Designing a Minibinder Against a DUF448 Protein

A proline in a loop rich in glycine and lysine marked the binding site on the target, a DUF448 domain-containing protein from a Bacillota bacterium.

Target sequence: MVKVKKIPMRQCIACRNQKPKRELVRIVRNNQGQLLFDQKGKLPGRGAYLCVSADCLRKAVKENLFARHLDIKPDAALLAQLENLIGDNPD

Starting minibinder, 94 residues: SKKRFKKIKRAIKLSVAKFAKKNGLSKKQKRRITKLFIKIAKLNVEAGASDFDLLDTLENYADGYFDEDGENGELDFGESYEDFIDDFEKRLNQ

The predicted pose of the binder on its target:
Amino acid sequence: MVKVKKIPMRQCIACRNQKPKRELVRIVRNNQGQLLFDQKGKLPGRGAYLCVSADCLRKAVKENLFARHLDIKPDAALLAQLENLIGDNPD
Amino acid sequence: SKKRFKKIKRAIKLSVAKFAKKNGLSKKQKRRITKLFIKIAKLNVEAGASDFDLLDTLENYADGYFDEDGENGELDFGESYEDFIDDFEKRLNQ
Repeated sequence: MVKVKKIPMRQCIACRNQKPKRELVRIVRNNQGQLLFDQKGKLPGRGAYLCVSADCLRKAVKENLFARHLDIKPDAALLAQLENLIGDNPD
Repeated sequence: SKKRFKKIKRAIKLSVAKFAKKNGLSKKQKRRITKLFIKIAKLNVEAGASDFDLLDTLENYADGYFDEDGENGELDFGESYEDFIDDFEKRLNQ
């Protein structure tokens, strides 16, 4: 029996499914009150996770889930980054 | 706050020391990890991060999957990074 490394799991704020952390996008609120896409998971601040999925992004925007979890709405630049990330990762 | 950061700093020192002893790390490696994690913790506290956010960020540093450029220096937590994170979490909850 091959030993399998335990993979950290996090919950997507939109679909609420538990998924491997590396399959999710981390969004961080920094000390300047900005929401940032945290590509490497290393930005300091409060974080939330979202699936790389158009459905999850649409739900998060429609239901104000970023504000609910991080107290701040995403700006247009962040939304454009997330839309591009979803388009660049069809897998 | 300064009191919260002091608690976190102590927890990092103790958890890194335990990890270093168990895994046979050199004194130089132990100091390097300790300095790095204290720096990360300071930045996170200044940014208003919760204890969970700090744990989450340190996990990413310890997990080789997220260390594309060798930012952790020549550190290799391997399969033991989960033990480090669990120990650190326990110390934070004291």

All structures and effects on binding were computed from predictions of the interface, and none was measured.

In the starting design, L43, N44 and A47 of the binder's second helix gathered around that proline, P44. On the third helix, D53 hydrogen-bonded to the backbone of target G47, while D56 formed salt bridges with target R10, K21 and R26. Each variant was built on the current lead, initially this design, and compared with it.

The first variant combined A49Q, F52D and D63W, and was predicted to reduce binding greatly. In the binder, A49 had rested on target G45, F52 had lain against target R10, and D63 had paired with target K5 and R22. The variant could not be placed reliably, so no single edit could be blamed.

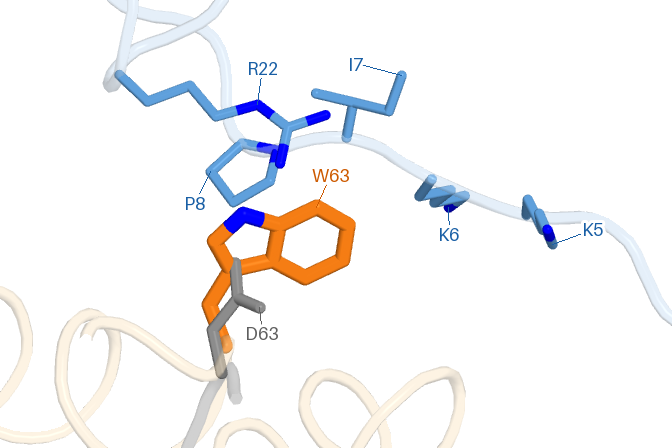
D63W near target K5, K6, I7, P8 and R22, with the old side chain gray, the new one orange and target residues blue. These views use one predicted model apiece and draw its polar contacts as dashes; the text goes by what most predictions agree on, which may be fewer bonds.

The main point about Y61A, E71L and Y81R was that together they weakened the modelled interaction. Alanine gave up the ring that had leaned on target K42, and leucine lost the loop glutamate's salt bridges to target K40 and K42. On the fourth helix, arginine only grazed target K6 and P8, where tyrosine had met K5. A more positive binder probably suited these lysines poorly.

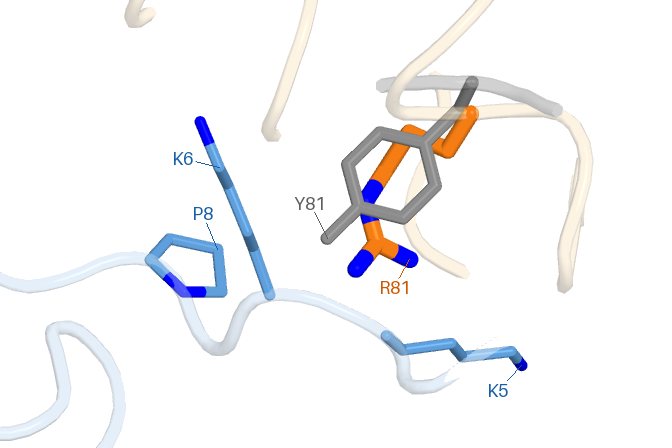
Y81R near target K5, K6 and P8.

With D86N, the binder was expected to hold about as tightly as the current lead. Neither side chain at this fourth-helix position made a lasting target contact, and the edit was not kept.

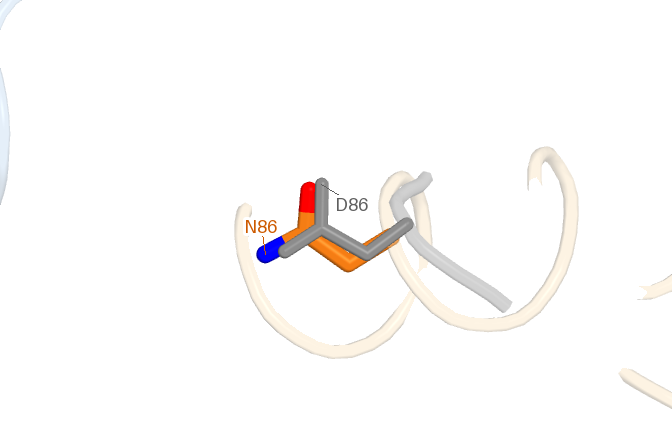
D86N, with no target residue close enough to draw.

Next came V45I, N60G and E82D, predicted to enhance binding. Binder position 45 had no steady target contact before or after. Glycine on the third helix surrendered hydrogen bonds to target K21 and the G41 backbone, while the shorter acid at 82 traded contact with target K6 for a salt bridge to K5. Binder E46 and A47 also gained contacts with target N31 and N30, respectively. The credit could not be divided, and all three edits entered the current lead.

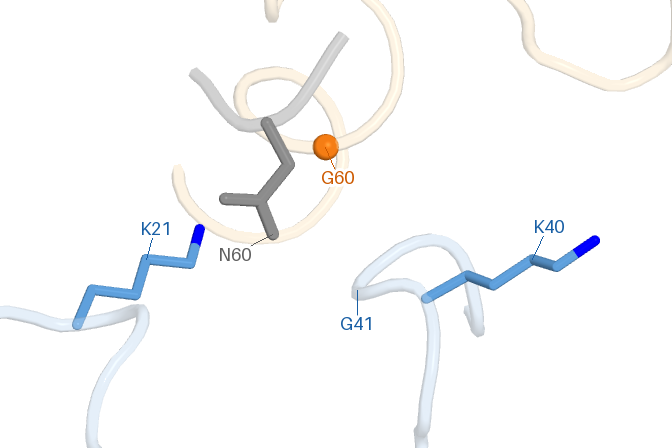
N60G near target K21, K40 and G41.

What mattered about D53N was that it weakened the predicted interaction. The amide kept the hydrogen bond to the backbone of target G47 but no longer nestled against G45 and R46. Asparagine is nearly the same size as aspartate, which suggested that the lost charge was responsible.

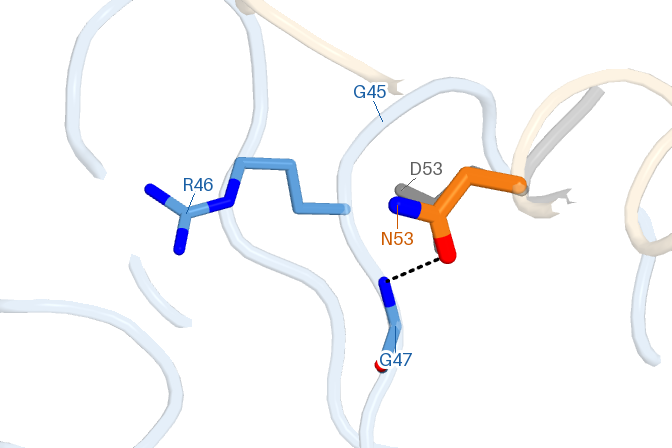
D53N near target G45, R46 and G47.

When A49G was evaluated, the result was a tighter predicted binder than the current lead. This loop alanine had pressed on target G45 and R46, which glycine hardly reached, while binder T57 gained packing against target L43 and P44. Removing the methyl group, or freeing the backbone, may have let the target loop settle against the third helix. The edit was carried forward.

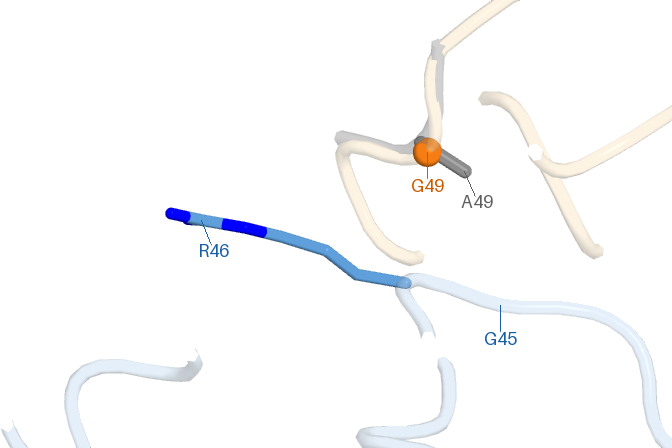
A49G near target G45 and R46.

For A47N, T57L and E68N, the prediction was a large loss of binding. Leucine still lay against target K42, L43 and P44, but lacked threonine's hydrogen bonds to target R26 and the L43 backbone. Asparagine at 47 added a bond to the backbone of target N31, and binder position 68 remained out of contact. The missing hydroxyl was a plausible cause, though it was not isolated.

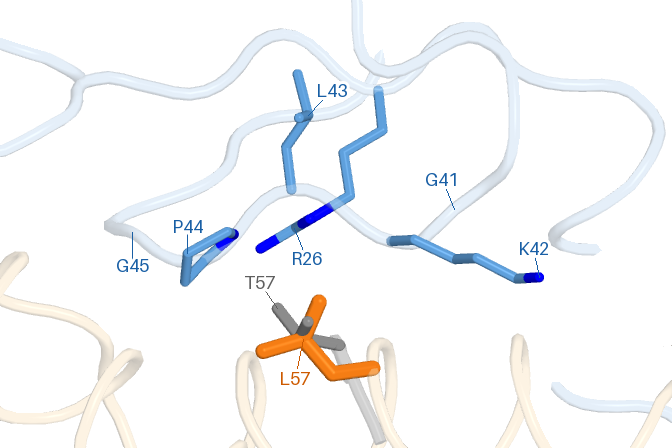
T57L near target R26 and the loop from G41 to G45.

The finding for S15A was that it left the modelled interaction essentially alone. Neither serine nor alanine at this first-helix position engaged the target, and the current lead kept serine.

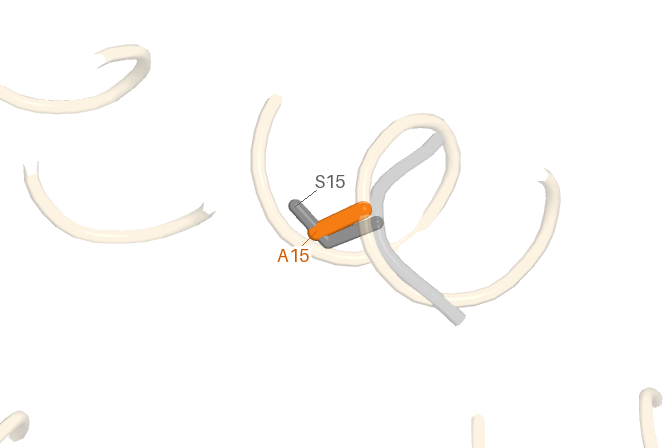
S15A, with no target residue close enough to draw.

The A47L edit gave a looser predicted binder than the current lead. Alanine had fitted against target N30 and N31, whereas leucine left N30 and reached P44 and G45. Hydrogen bonds from binder E46 to target N31 and from binder T57 to target R26 disappeared, suggesting that the extra bulk disturbed the surrounding fit.

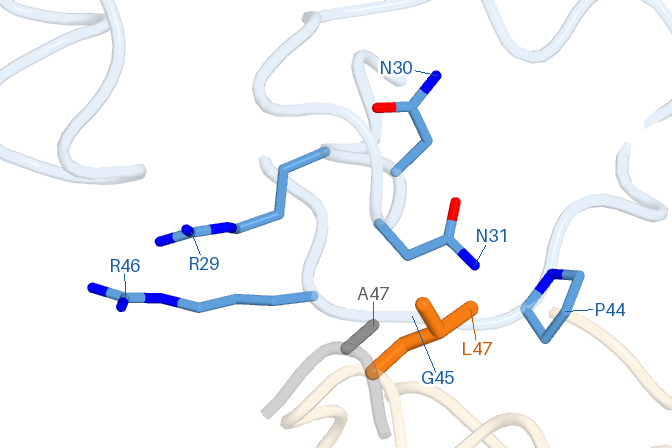
A47L near target N30, N31, P44 and G45.

The next variant carried T57Y and was predicted to reduce binding sharply. Threonine had both packed against the target loop and hydrogen-bonded to target R26 and the L43 backbone. With tyrosine, no dependable arrangement of the complex emerged. Its ring was probably too large for the space and would hold the hydroxyl far from its former partners.

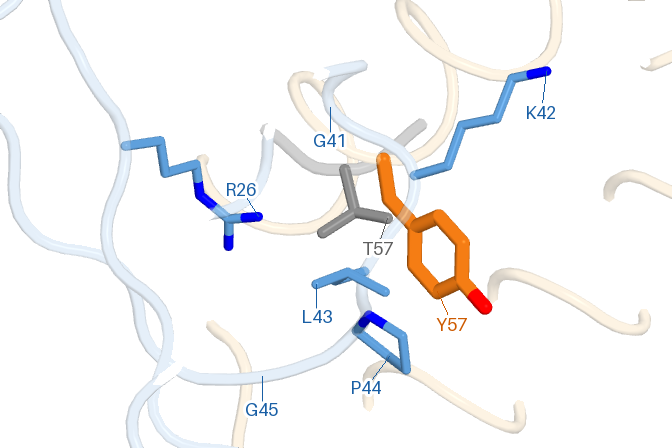
T57Y near target R26, K42, L43 and P44.

The point to note about A47V was that it greatly weakened the computed interaction. Valine touched target N31 but not N30, and binder N44 and E46 lost their hydrogen bonds to the target's G45 backbone and N31. Although smaller than leucine, valine branches right beside the backbone, which may have been harder to accommodate at this close approach of the helix.

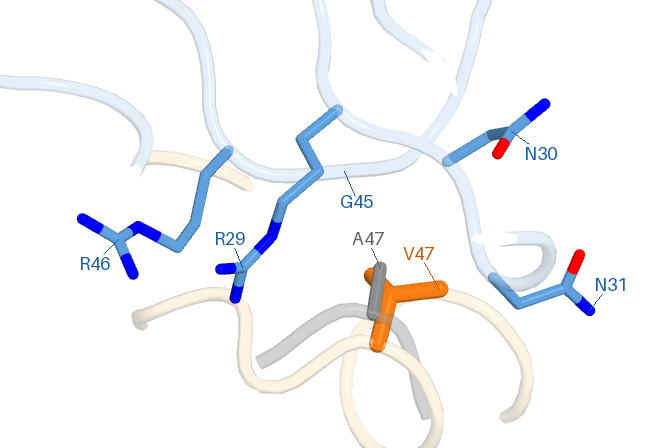
A47V near target N30, N31 and G45.

Evaluated again, now alongside G49, D53N produced a looser predicted binder than the current lead. This time asparagine stayed against target G45 and R46 but lost the bond to the G47 backbone. Different contacts suffered in the two backgrounds, so the shared loss of charge near a basic surface was the likelier explanation.

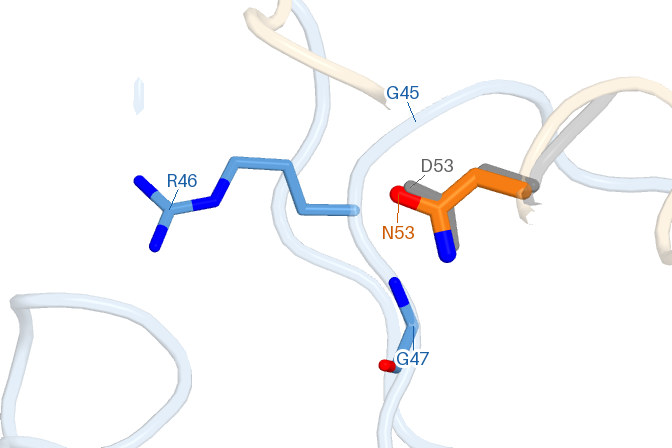
D53N beside target G45, R46 and G47.

The combination of D56L, D63E and D82R was predicted to reduce binding severely. Binder D63 and D82 had only brushed the target, but D56 had joined target R10, K21 and R26 through salt bridges and Y49 through a hydrogen bond. The variant had no trustworthy bound position. A hydrocarbon side chain among those charges was the leading suspect, although the other edits could have contributed.

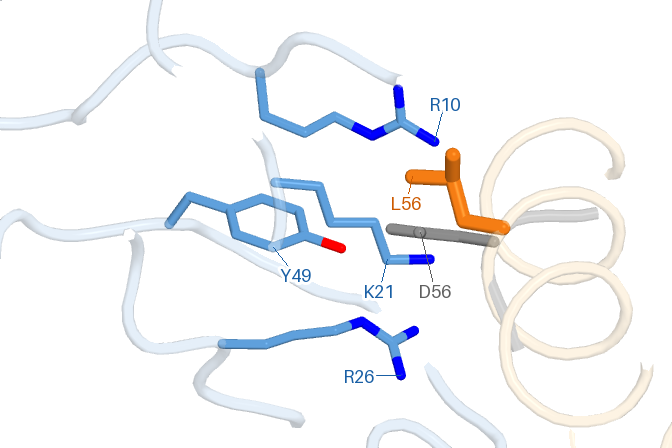
D56L laid onto the earlier design's pose, near target R10, K21, R26 and Y49.

The result for E46K, D53P and D56E was a much weaker modelled interaction. No reliable complex formed, leaving only chemical inferences. Lysine replaced the binder's hydrogen-bond partner for target N31, proline removed an acid and could distort the third helix, and glutamate lengthened the acid facing target R10, K21 and R26. Their separate effects remained unknown.

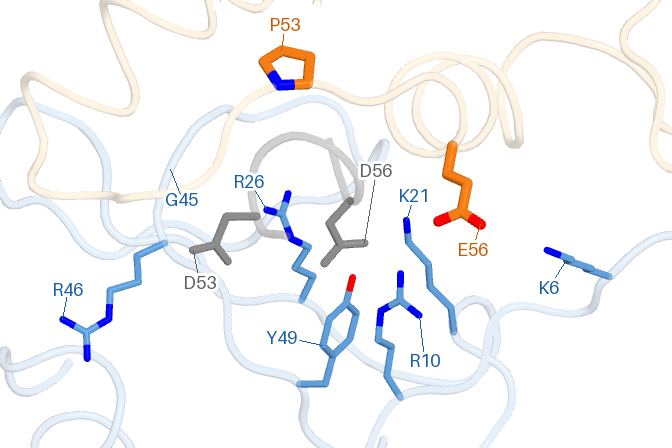
D56E and D53P laid onto the earlier design's pose, near target R10, K21, R26, G45, R46 and Y49.

With D56T alone, the binder was expected to be far looser than the current lead. Threonine hydrogen-bonded to target R10 and retained the backbone bond to target K21, but the salt bridges and the bond to target Y49 were gone. Binder T57 also lost part of its hold. A neutral polar group apparently could not replace the carboxylate in this basic cluster.

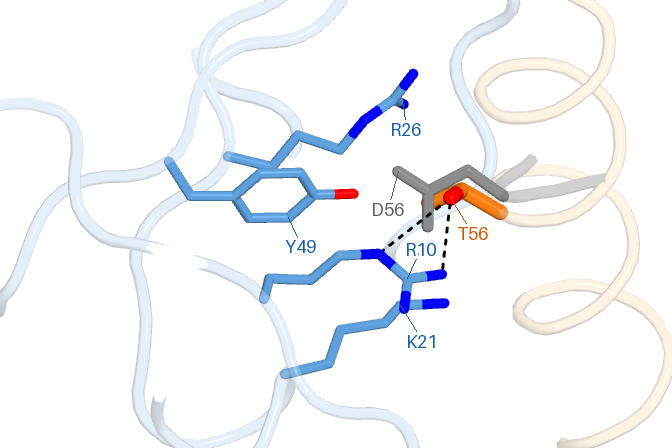
D56T near target R10, K21, R26 and Y49.

For A47K, D63E and E68K, the computed outcome was much reduced binding. Lysine at 47 exchanged target N30 for P44, and the hydrogen bonds from binder E46 to target N31 and binder T57 to target R26 vanished, as they had with leucine. Binder positions 63 and 68 made little or no contact. Crowding at 47 fitted the earlier variants, though added positive charge may also have hurt.

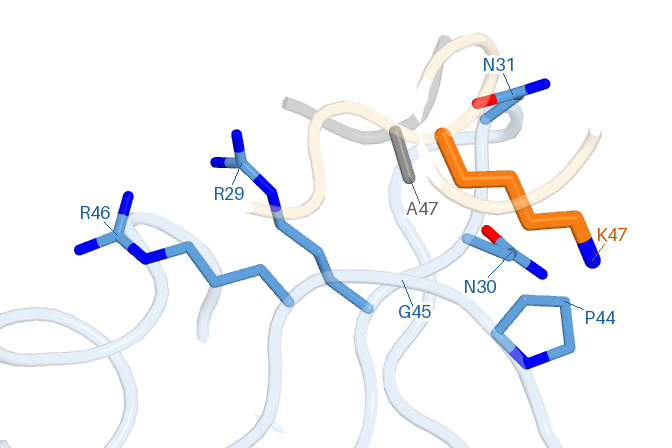
A47K near target N30, N31 and P44.

The main point about I40Y, L43F and D53N was that they greatly weakened the predicted interaction. Both new rings on the second helix met target P44, and asparagine preserved the aspartate's contacts, but binder T57 lost its bond to target R26 and its packing on target L43. The rings may have displaced the target loop, compounding an edit already unfavorable alone.

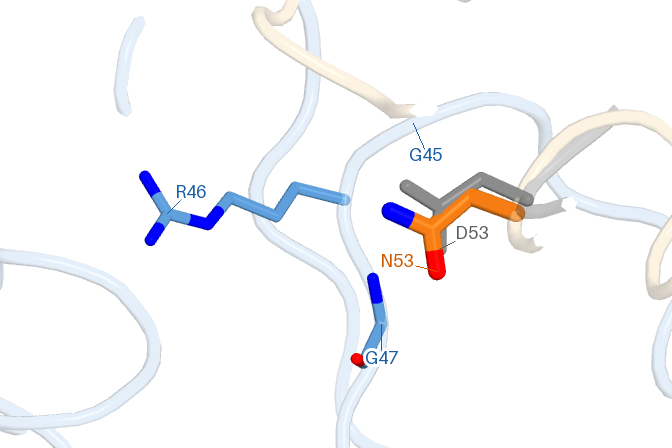
D53N with target G45, R46 and G47.

When L75K was evaluated, it gave a tighter predicted binder than the current lead and was kept. Neither residue at this loop position contacted the target steadily, although binder D63 gained a salt bridge to target K42. Direct contacts did not explain the improvement.

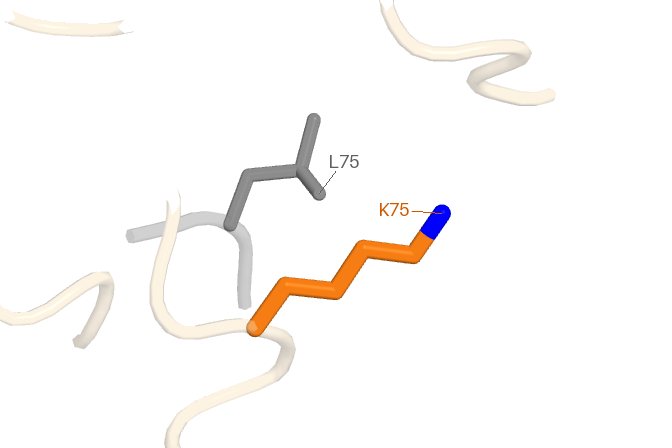
L75K, with no target residue close enough to draw.

That variant was the best overall. It carried V45I, A49G, N60G, L75K and E82D, had a confidently modelled interface, and was predicted to bind far better than the starting design.

Final sequence: SKKRFKKIKRAIKLSVAKFAKKNGLSKKQKRRITKLFIKIAKLNIEAGGSDFDLLDTLEGYADGYFDEDGENGEKDFGESYDDFIDDFEKRLNQ

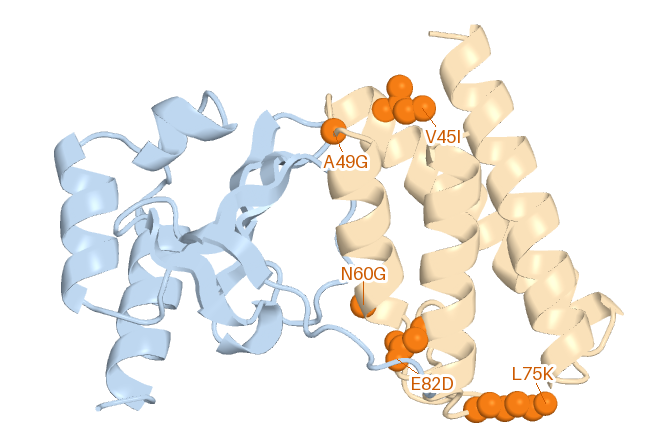
The final complex, with the target pale blue, the binder pale orange and side chains that differ from the start as orange spheres.

Overall, the predictions favored an acidic third helix against this basic target. They called for aspartate at binder position 56, facing target R10, K21, R26 and Y49, and another at 53, beside target G45 to G47. At 57 they favored threonine, small enough to fit against the target loop while bonding to target R26 and the L43 backbone. Binder F52, E59 and Y61 supplied neighboring contacts but were never tested alone.

Around target P44, N30 and N31, the predictions favored a close fit, with alanine at binder position 47, glycine at 49, and hydrogen bonds from binder N44 and E46 left intact. They argued against larger or branched side chains at 47, an aromatic ring at 57, and loss of the negative charge at 53 or 56.